User: The target is the immunity protein Imm1 from Cyanobacteriota, possibly a single domain of it.

Target sequence: MFISEFSVEDWQGNQNKGSVQPAREWQQIEIAINQLDGNHRTLVTLESEGETHMAIGGGEDKYLVYLTFDNEQFHYVVEPSNPNGDESLVVGGQVGIYPAKLCVDKDTAMKAAKTFAELGAMEKSVIWERDGVAEPV

Starting minibinder: LSSSNGKEKVIVEFILLLEDNSGEVYRMYLSVEFEGPLSEEDLEEIKERAKRSARHRLNFFRRPSDKFRKAKMILILRVIAGDKVREILVARL

Co-folded model of the target and the binder:
């Protein structure tokens, strides 16, 4: 595994009783993402040593995914075929309004998370935008 | 690999107190398990890890919403070893 640890949530009102766990195998991360429900569990973080990390937020059928290598530039997974407009997601226990293109399905989120968790790389089979700018291929 | 020679489990909670623009306080507790005891060098490394985790979460809250644009975060470590609990103010962000 490229990542060393991951975090999960347990929100009750304005309190999150979360944990950080060692990342030993992909199945742990897959379970954590499947448990995202947009309510009590709304964010999974995948961490390495240093600034490189991924966040997977939301749950059920809509997910926000970003990756950063420096905690300054953020690369978002996008679904450009989504209609124009905004969607509501709960991420980090907070309701937010996000462009619909940033709200990807679970399969897309899982692909991005797996490649990062195992290899520390941006998954080539999904589309990325850097803070509203399309990523080079 | 871990040893089974009776080492104490130490829980370190990263306590992130986040205040939004309206003054509402959100409390995030991230529990991490360690095989104890923890040295002073271990604690300094854990503090740096916790500060990094706090910064990563602040970026997340500030970017997608105006609600947290000027958010402040206080980072506290709570070290739990058996019945003993110690709290350490690590940073104000």
């Amino acid at each position: 595994m490229f990542i060393s640890e991951f975090s999960v949530e347990d929100w009750q009102g304005n309190q999150n009783k979360g944990s950080v766990q060692p990342a030993r195998e992909w199945q742990q991360i897959e379970i954590a993402i499947n448990q995202l429900d947009g309510n009590h569990r709304t964010l999974v973080t995948l961490e390495s040593e240093g600034e490189t990390h991924m966040a997977i937020g939301g749950g059920e059928d809509k997910y926000l995914v970003y990756l950063t290598f420096d905690n300054e530039q953020f690369h978002y997974v996008v679904e450009p075929s989504n209609p124009n407009g905004d969607e509501s997601l709960v991420v980090g226990g907070q309701v937010g309004i996000y462009p619909a293109k940033l709200c990807v399905d679970k399969d897309t989120a899982m692909k991005a998370a797996k490649t990062f968790a195992e290899l520390g790389a941006m998954e080539k089979s999904v589309i990325w935008e850097r803070d509203g700018v399309a990523e080079p291929v | 690999l871990s040893s089974s020679n009776g080492k104490e489990k130490v829980i370190v909670e990263f306590i992130l107190l986040l205040e939004d623009n309206s003054g509402e306080v959100y409390r995030m507790y991230l529990s991490v398990e360690f095989e104890g005891p923890l040295s002073e060098e271990d604690l300094e490394e854990i503090k740096e890890r916790a500060k990094r985790s706090a910064r990563h979460r602040l970026n997340f809250f500030r970017r997608p919403s105006d609600k947290f644009r000027k958010a402040k975060m206080i980072l506290i470590l709570r070290v739990i070893a058996g019945d003993k609990v110690r709290e350490i103010l690590v940073a104000r962000l």

Model: All structures and binding outcomes discussed here are computed predictions, not measurements.

User: What do the binder substitutions V32F and F60M do?

Model: Val32, on the binder's second strand, touches target Val20, while Phe60, on its helix, rests against target Tyr66 and Val91. The pair is predicted to be tolerated, and the starting design remains the current lead. Both replacements keep those contacts, and Met60 also reaches target Leu64 and Tyr98, suggesting that this patch accepts a flexible hydrophobic chain in place of a ring.

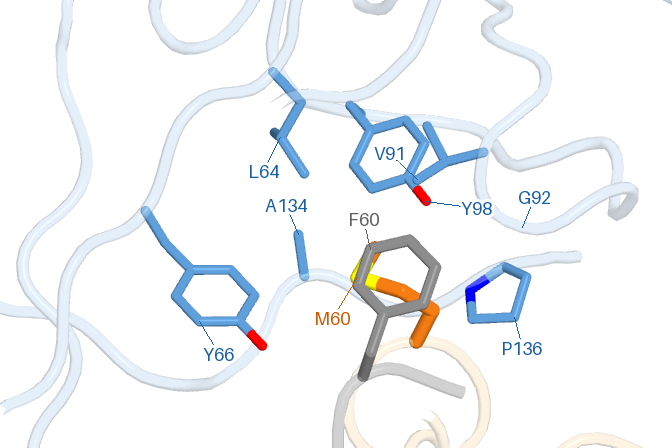
F60M near target Leu64, Tyr66, Val91 and Tyr98, with the old side chain gray, the new one orange and target residues blue. Dashes in these pictures mark polar contacts in a single prediction; some don't hold up in repeat predictions, and the text doesn't count them.

User: What about F61L with R63K?

Model: On the binder helix, Phe61 lies against target Gly92 and Gln94, and Arg63 grazes target Tyr76. Predicted affinity is essentially unchanged, so neither substitution is kept. Leu61 still meets target Gln94 and Lys63 brushes target Tyr98, so these conservative changes probably disturb little.

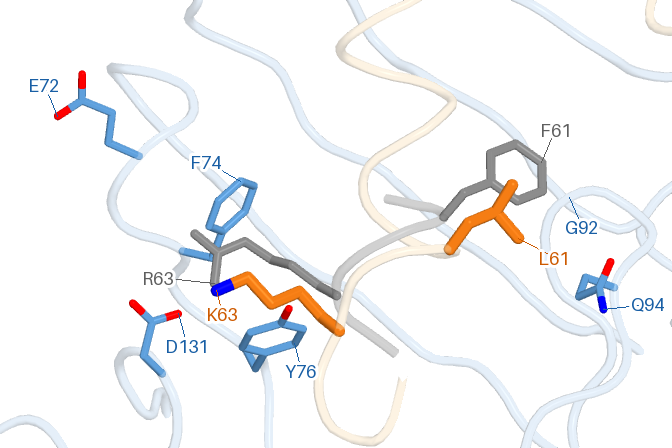
R63K and F61L near target Tyr76, Gly92 and Gln94.

User: And R52Y with R57E?

Model: Both arginines sit on the binder helix. Arg52 hydrogen-bonds to the target's Gly50 backbone and touches its Glu51, while Arg57 bonds to target Ser7. This mutant is predicted to be severely damaging. No reliable bound arrangement emerges, but losing two positive charges and adding a negative one plausibly suits this acidic surface poorly.

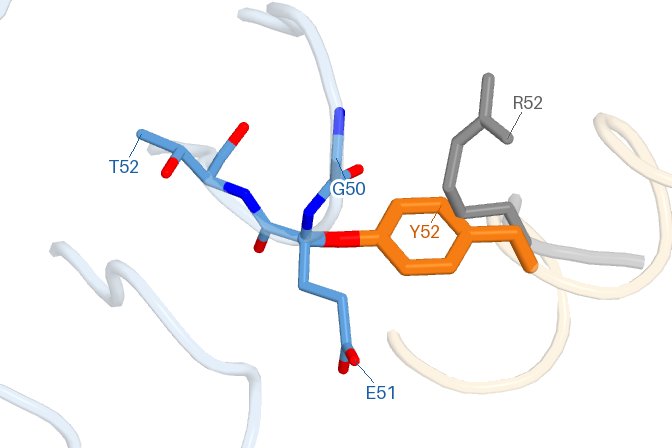
R52Y near target Gly50, Glu51 and Thr52.

User: How does R55N with F60D fare?

Model: Binder Arg55, also helical, forms a salt bridge with target Glu51, and binder Phe60 covers target Tyr66 and Val91. Predicted affinity falls sharply. The binder cannot be placed with confidence, so the cause is uncertain: the lost bridge, a carboxylate facing a hydrophobic patch, or both.

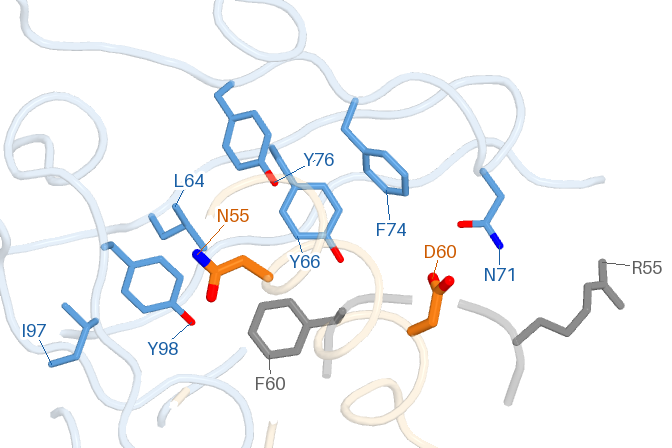
F60D and R55N near target Leu64, Tyr66, Asn71 and Phe74.

User: What happens with R27T and Y29N?

Model: Binder Arg27 and Tyr29 pair, backbone to backbone, with target Asn14, Asn16 and Gly18, and the tyrosine also touches target Gln15 and Lys17. The mutant is predicted to bind about equally well, leaving the current lead in place. Asn29 gives up the tyrosine's packing, while Thr27 picks up target Gln15. The backbone bonds survive, which likely explains the tolerance.

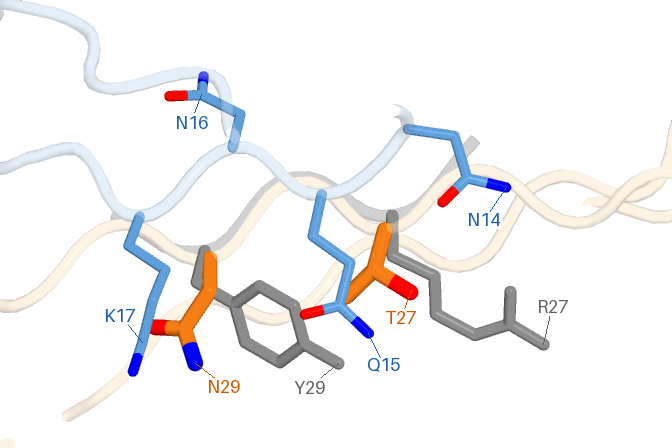
Y29N and R27T along target Asn14, Gln15, Asn16 and Lys17.

User: What about R27E with F61Y?

Model: Binder Arg27 makes backbone bonds to target Asn14 and Asn16, and binder Phe61 leans on target Gly92 and Gln94. Predicted affinity rises greatly, and this mutant becomes the current lead. Those contacts persist, with new hydrogen bonds from Glu27 to target Gln15 and from Tyr61 to the target's Gly92 backbone. Threonine and leucine at these positions make neither bond, so either could account for the gain.

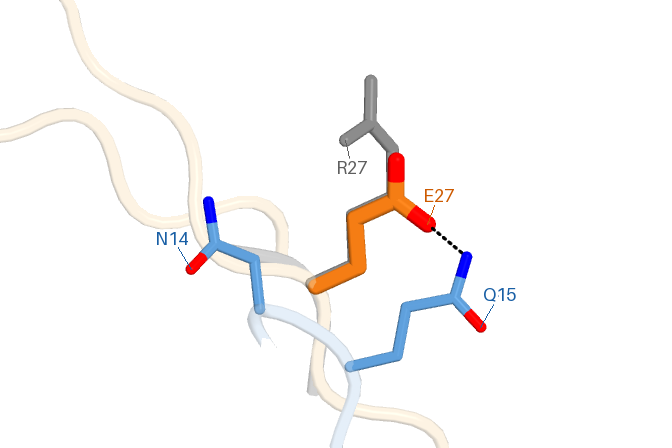
R27E beside target Asn14 and Gln15.

User: And S53A with H56R?

Model: On the binder helix, Ser53 has no consistent partner, whereas His56 hydrogen-bonds to target Glu47, Glu51 and His53. The pair is computed to be highly unfavorable. There is no dependable complex to inspect, but a long arginine may be unable to reproduce histidine's compact network, despite its positive charge. The alanine could contribute too.

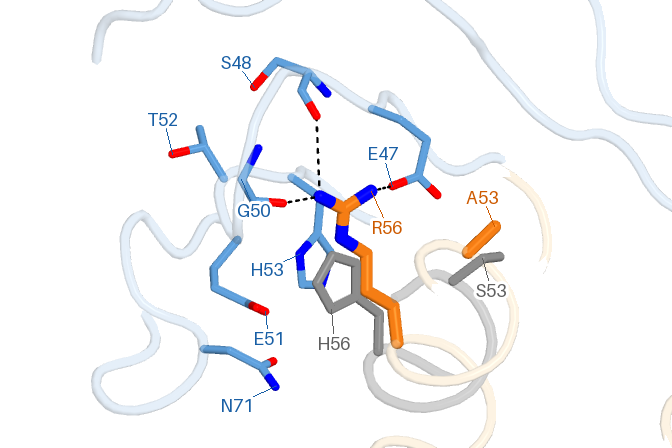
H56R and S53A near target Glu47, Glu51 and His53.

User: What do R49N and F60I do?

Model: Arg49 on the binder helix forms a salt bridge with target Glu5, and binder Phe60 sits on target Tyr66 and Val91. The mutant is predicted to bind worse. Asn49 makes no lasting contact, while Ile60 keeps both partners and adds target Leu43. The missing bridge is a likely cause, although branched isoleucine may also fit less well.

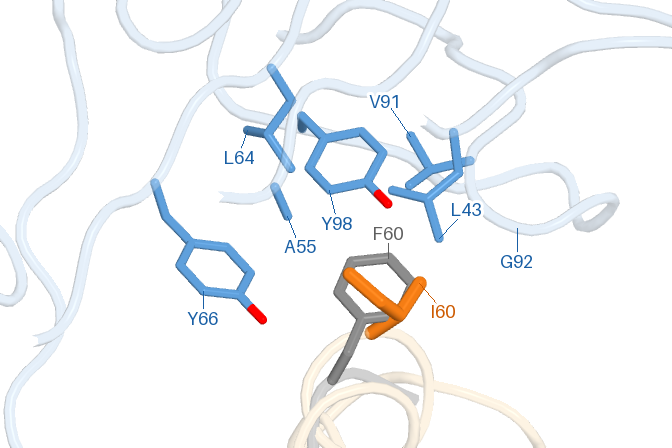
F60I among target Leu43, Tyr66 and Val91.

User: How about L30Q with F68T?

Model: Leu30 on the binder's pairing strand touches target Gly18, and Phe68 in a binder loop touches target Gln94. Together the substitutions are predicted to be very damaging. Gln30 shifts to target Val20, Thr68 disengages, and binder Arg57 trades target Ser7 for Glu9. Polar groups probably replace the hydrophobic packing poorly at one or both sites.

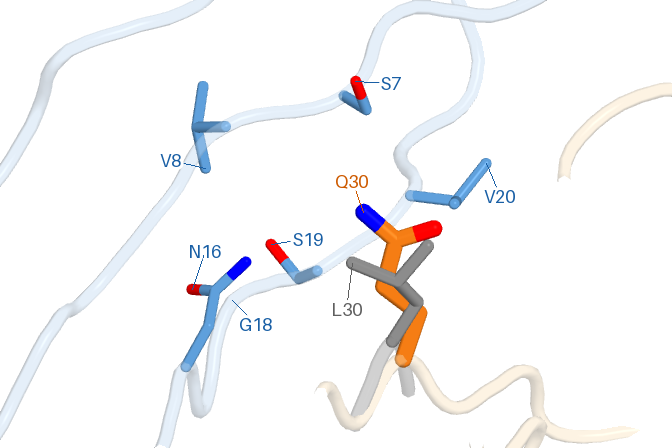
L30Q near target Gly18, Ser19 and Val20.

User: And E24K with R55P?

Model: Glu24 on the binder's second strand hydrogen-bonds to target Asn14, and binder Arg55 pairs with target Glu51. Predicted affinity falls steeply. Lys24 touches that asparagine without bonding, and Pro55 loses the salt bridge. Lacking a backbone NH, proline may also distort the helix.

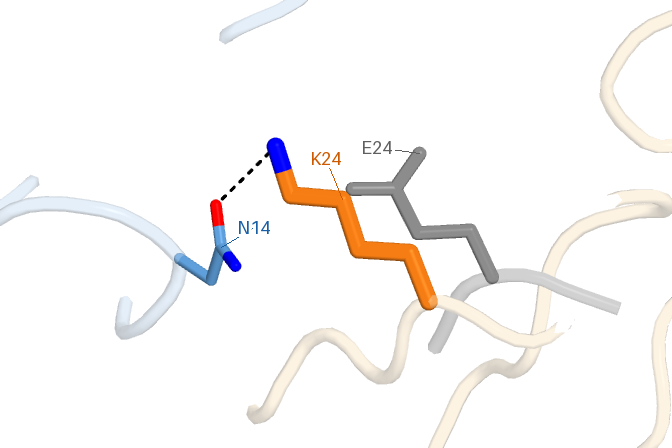
E24K beside target Asn14.

User: What comes of M28Y with L30A?

Model: Along the binder strand, Met28 nestles against target Trp11 and Asn16, and Leu30 against target Gly18. This mutant is predicted to bind far worse. Tyr28 loses the tryptophan, Ala30 meets target Ser19 instead, and binder Tyr26 leaves target Gln94. A rigid ring and a much shorter neighbor may spoil the strand's fit.

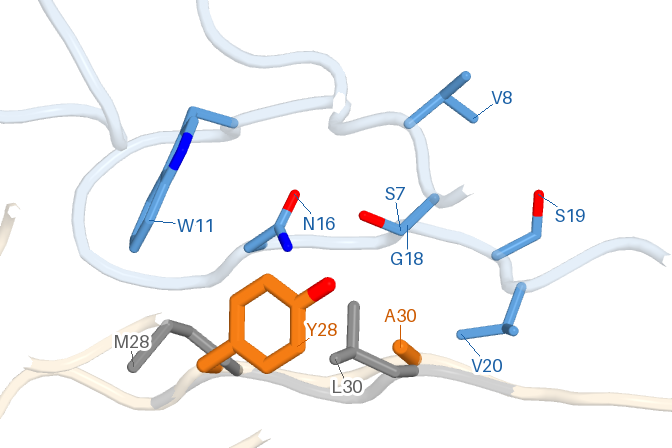
L30A and M28Y near target Trp11, Asn16, Gly18 and Ser19.

User: What about Y26F with R55S?

Model: Tyr26 on the binder strand contacts target Asn14 and Gln94, while binder Arg55 bridges to target Glu51. The combination is computed to be unfavorable. Phe26 keeps both contacts and adds target Trp11, but Ser55 only skims target Asn71. The lost bridge seems the likelier cause, since every mutant replacing Arg55 fares worse, though none changes it alone.

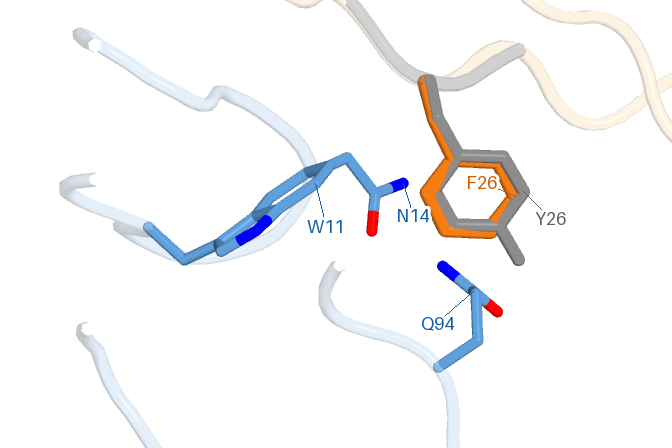
Y26F near target Trp11, Asn14 and Gln94.

User: And R52A with R69K?

Model: Binder Arg52 hydrogen-bonds to the target backbone at Glu49 and Gly50, while Arg69, in a binder loop, has no regular partner. Predicted affinity falls a long way. Neither replacement engages the target, which points to the loss of Arg52's hold on that target loop.

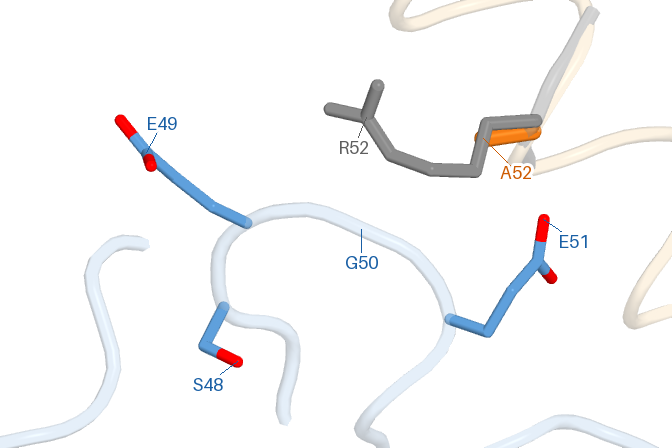
R52A near target Glu49, Gly50 and Glu51.

User: How do S31A and K67R fare?

Model: Binder Ser31 pairs with the backbone of target Gly18 and Val20, making an extra hydrogen bond to the glycine. Lys67, in a binder loop, bonds to target Gln94. The pair is predicted to be damaging. Ala31 retains the pairing and Arg67 the glutamine bond, so the missing serine hydroxyl may be responsible, though the contacts change little.

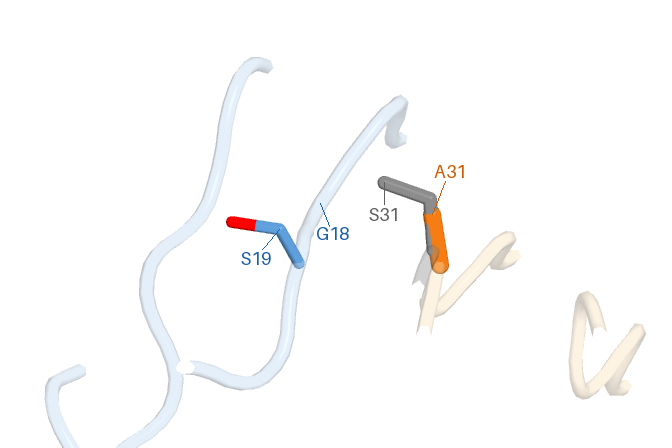
S31A beside target Gly18 and Ser19.

User: What about R49E with R52E?

Model: Binder Arg49 pairs with target Glu5, and binder Arg52 holds target Glu49 and Gly50. Reversing both charges is computed to be strongly unfavorable. Binder Glu49 now lies near target Glu5, and binder Glu52 near target Glu51, so repulsion probably compounds the lost bonds.

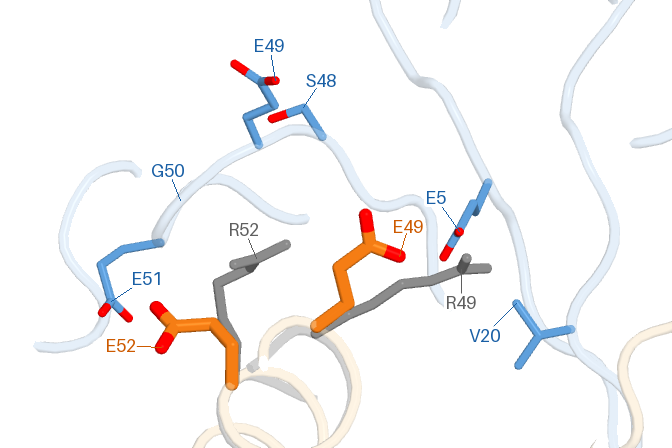
R52E and R49E near target Glu5, Glu49 and Glu51.

User: And N59T with P64H?

Model: On the binder helix, Asn59 bonds to target Asn71 and touches target Phe74, while Pro64 touches target Tyr98. This mutant is predicted to be advantageous and becomes the current lead. Thr59 keeps both partners, though not the bond to the asparagine's backbone. His64 contacts target Tyr66, Phe74, Tyr76 and Tyr98, hydrogen-bonding to Tyr76, and binder Arg63 gains a bond to the target's Glu72 backbone. Fuller coverage of the aromatic patch is a plausible reason, but neither substitution is tested alone.

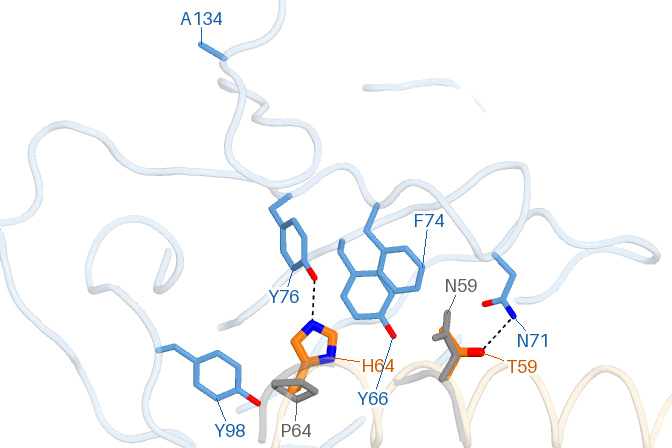
P64H and N59T among target Tyr66, Asn71, Phe74, Tyr76 and Tyr98.

User: What do F14R and V32E do?

Model: Phe14, on the binder's first strand, has no stable target contact, and binder Val32 touches target Val20. Predicted affinity rises, making this the current lead. Both new residues touch that valine, and Arg14 forms a salt bridge with target Glu5, perhaps outweighing the like charge that Glu32 places nearby. Binder Arg52 also gains a bridge to target Glu49.

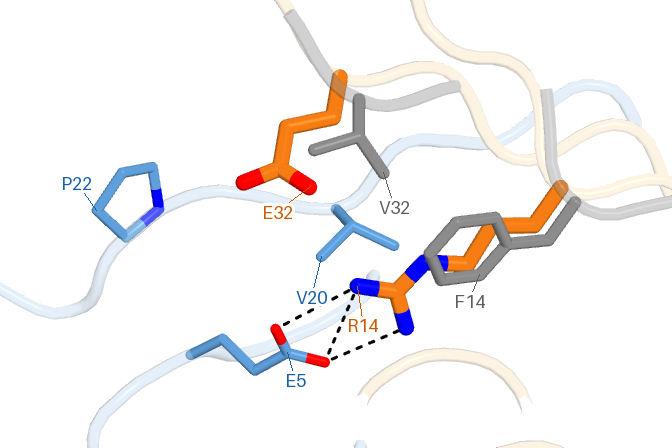
V32E and F14R near target Glu5, Val20 and Pro22.

User: Which design is best overall?

Model: The one carrying F14R, R27E, V32E, N59T, F61Y and P64H, which is predicted to bind far better than the start, with a confidently modelled interface.

Its sequence: LSSSNGKEKVIVERILLLEDNSGEVYEMYLSEEFEGPLSEEDLEEIKERAKRSARHRLTFYRRHSDKFRKAKMILILRVIAGDKVREILVARL

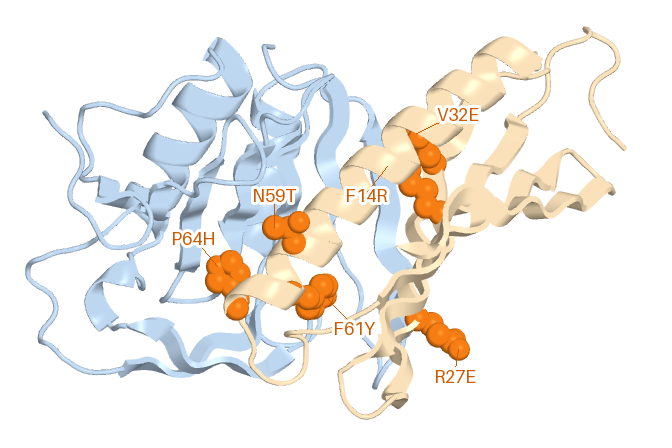
The final complex, with the target pale blue, the binder pale orange and side chains that differ from the start as orange spheres.

User: What does this target want from a binder?

Model: The predictions favor a strand paired with the target from Asn14 to Val20, plus a helix spanning its acidic and aromatic patches. Because substitutions come in pairs, individual preferences are inferences.

On the binder strand, they favor Met28 and Leu30 for packing, and Ser31 and Glu27 for extra hydrogen bonds, while positions 29 and 32 are more permissive. Facing the target's glutamates, they favor arginines at binder positions 14, 49, 52 and 55, together with His56. Elsewhere on the binder helix, they favor Arg57, phenylalanine or methionine at 60, and hydrogen-bonding rings at 61 and 64.

They disfavor removing the arginines from binder positions 49, 52 and 55, putting acids at 49, 52, 57 or 60, and placing proline at 55 or arginine at 56. Replacing the binder's hydrophobic Met28, Leu30 and Phe68 with smaller or more polar residues is also best avoided.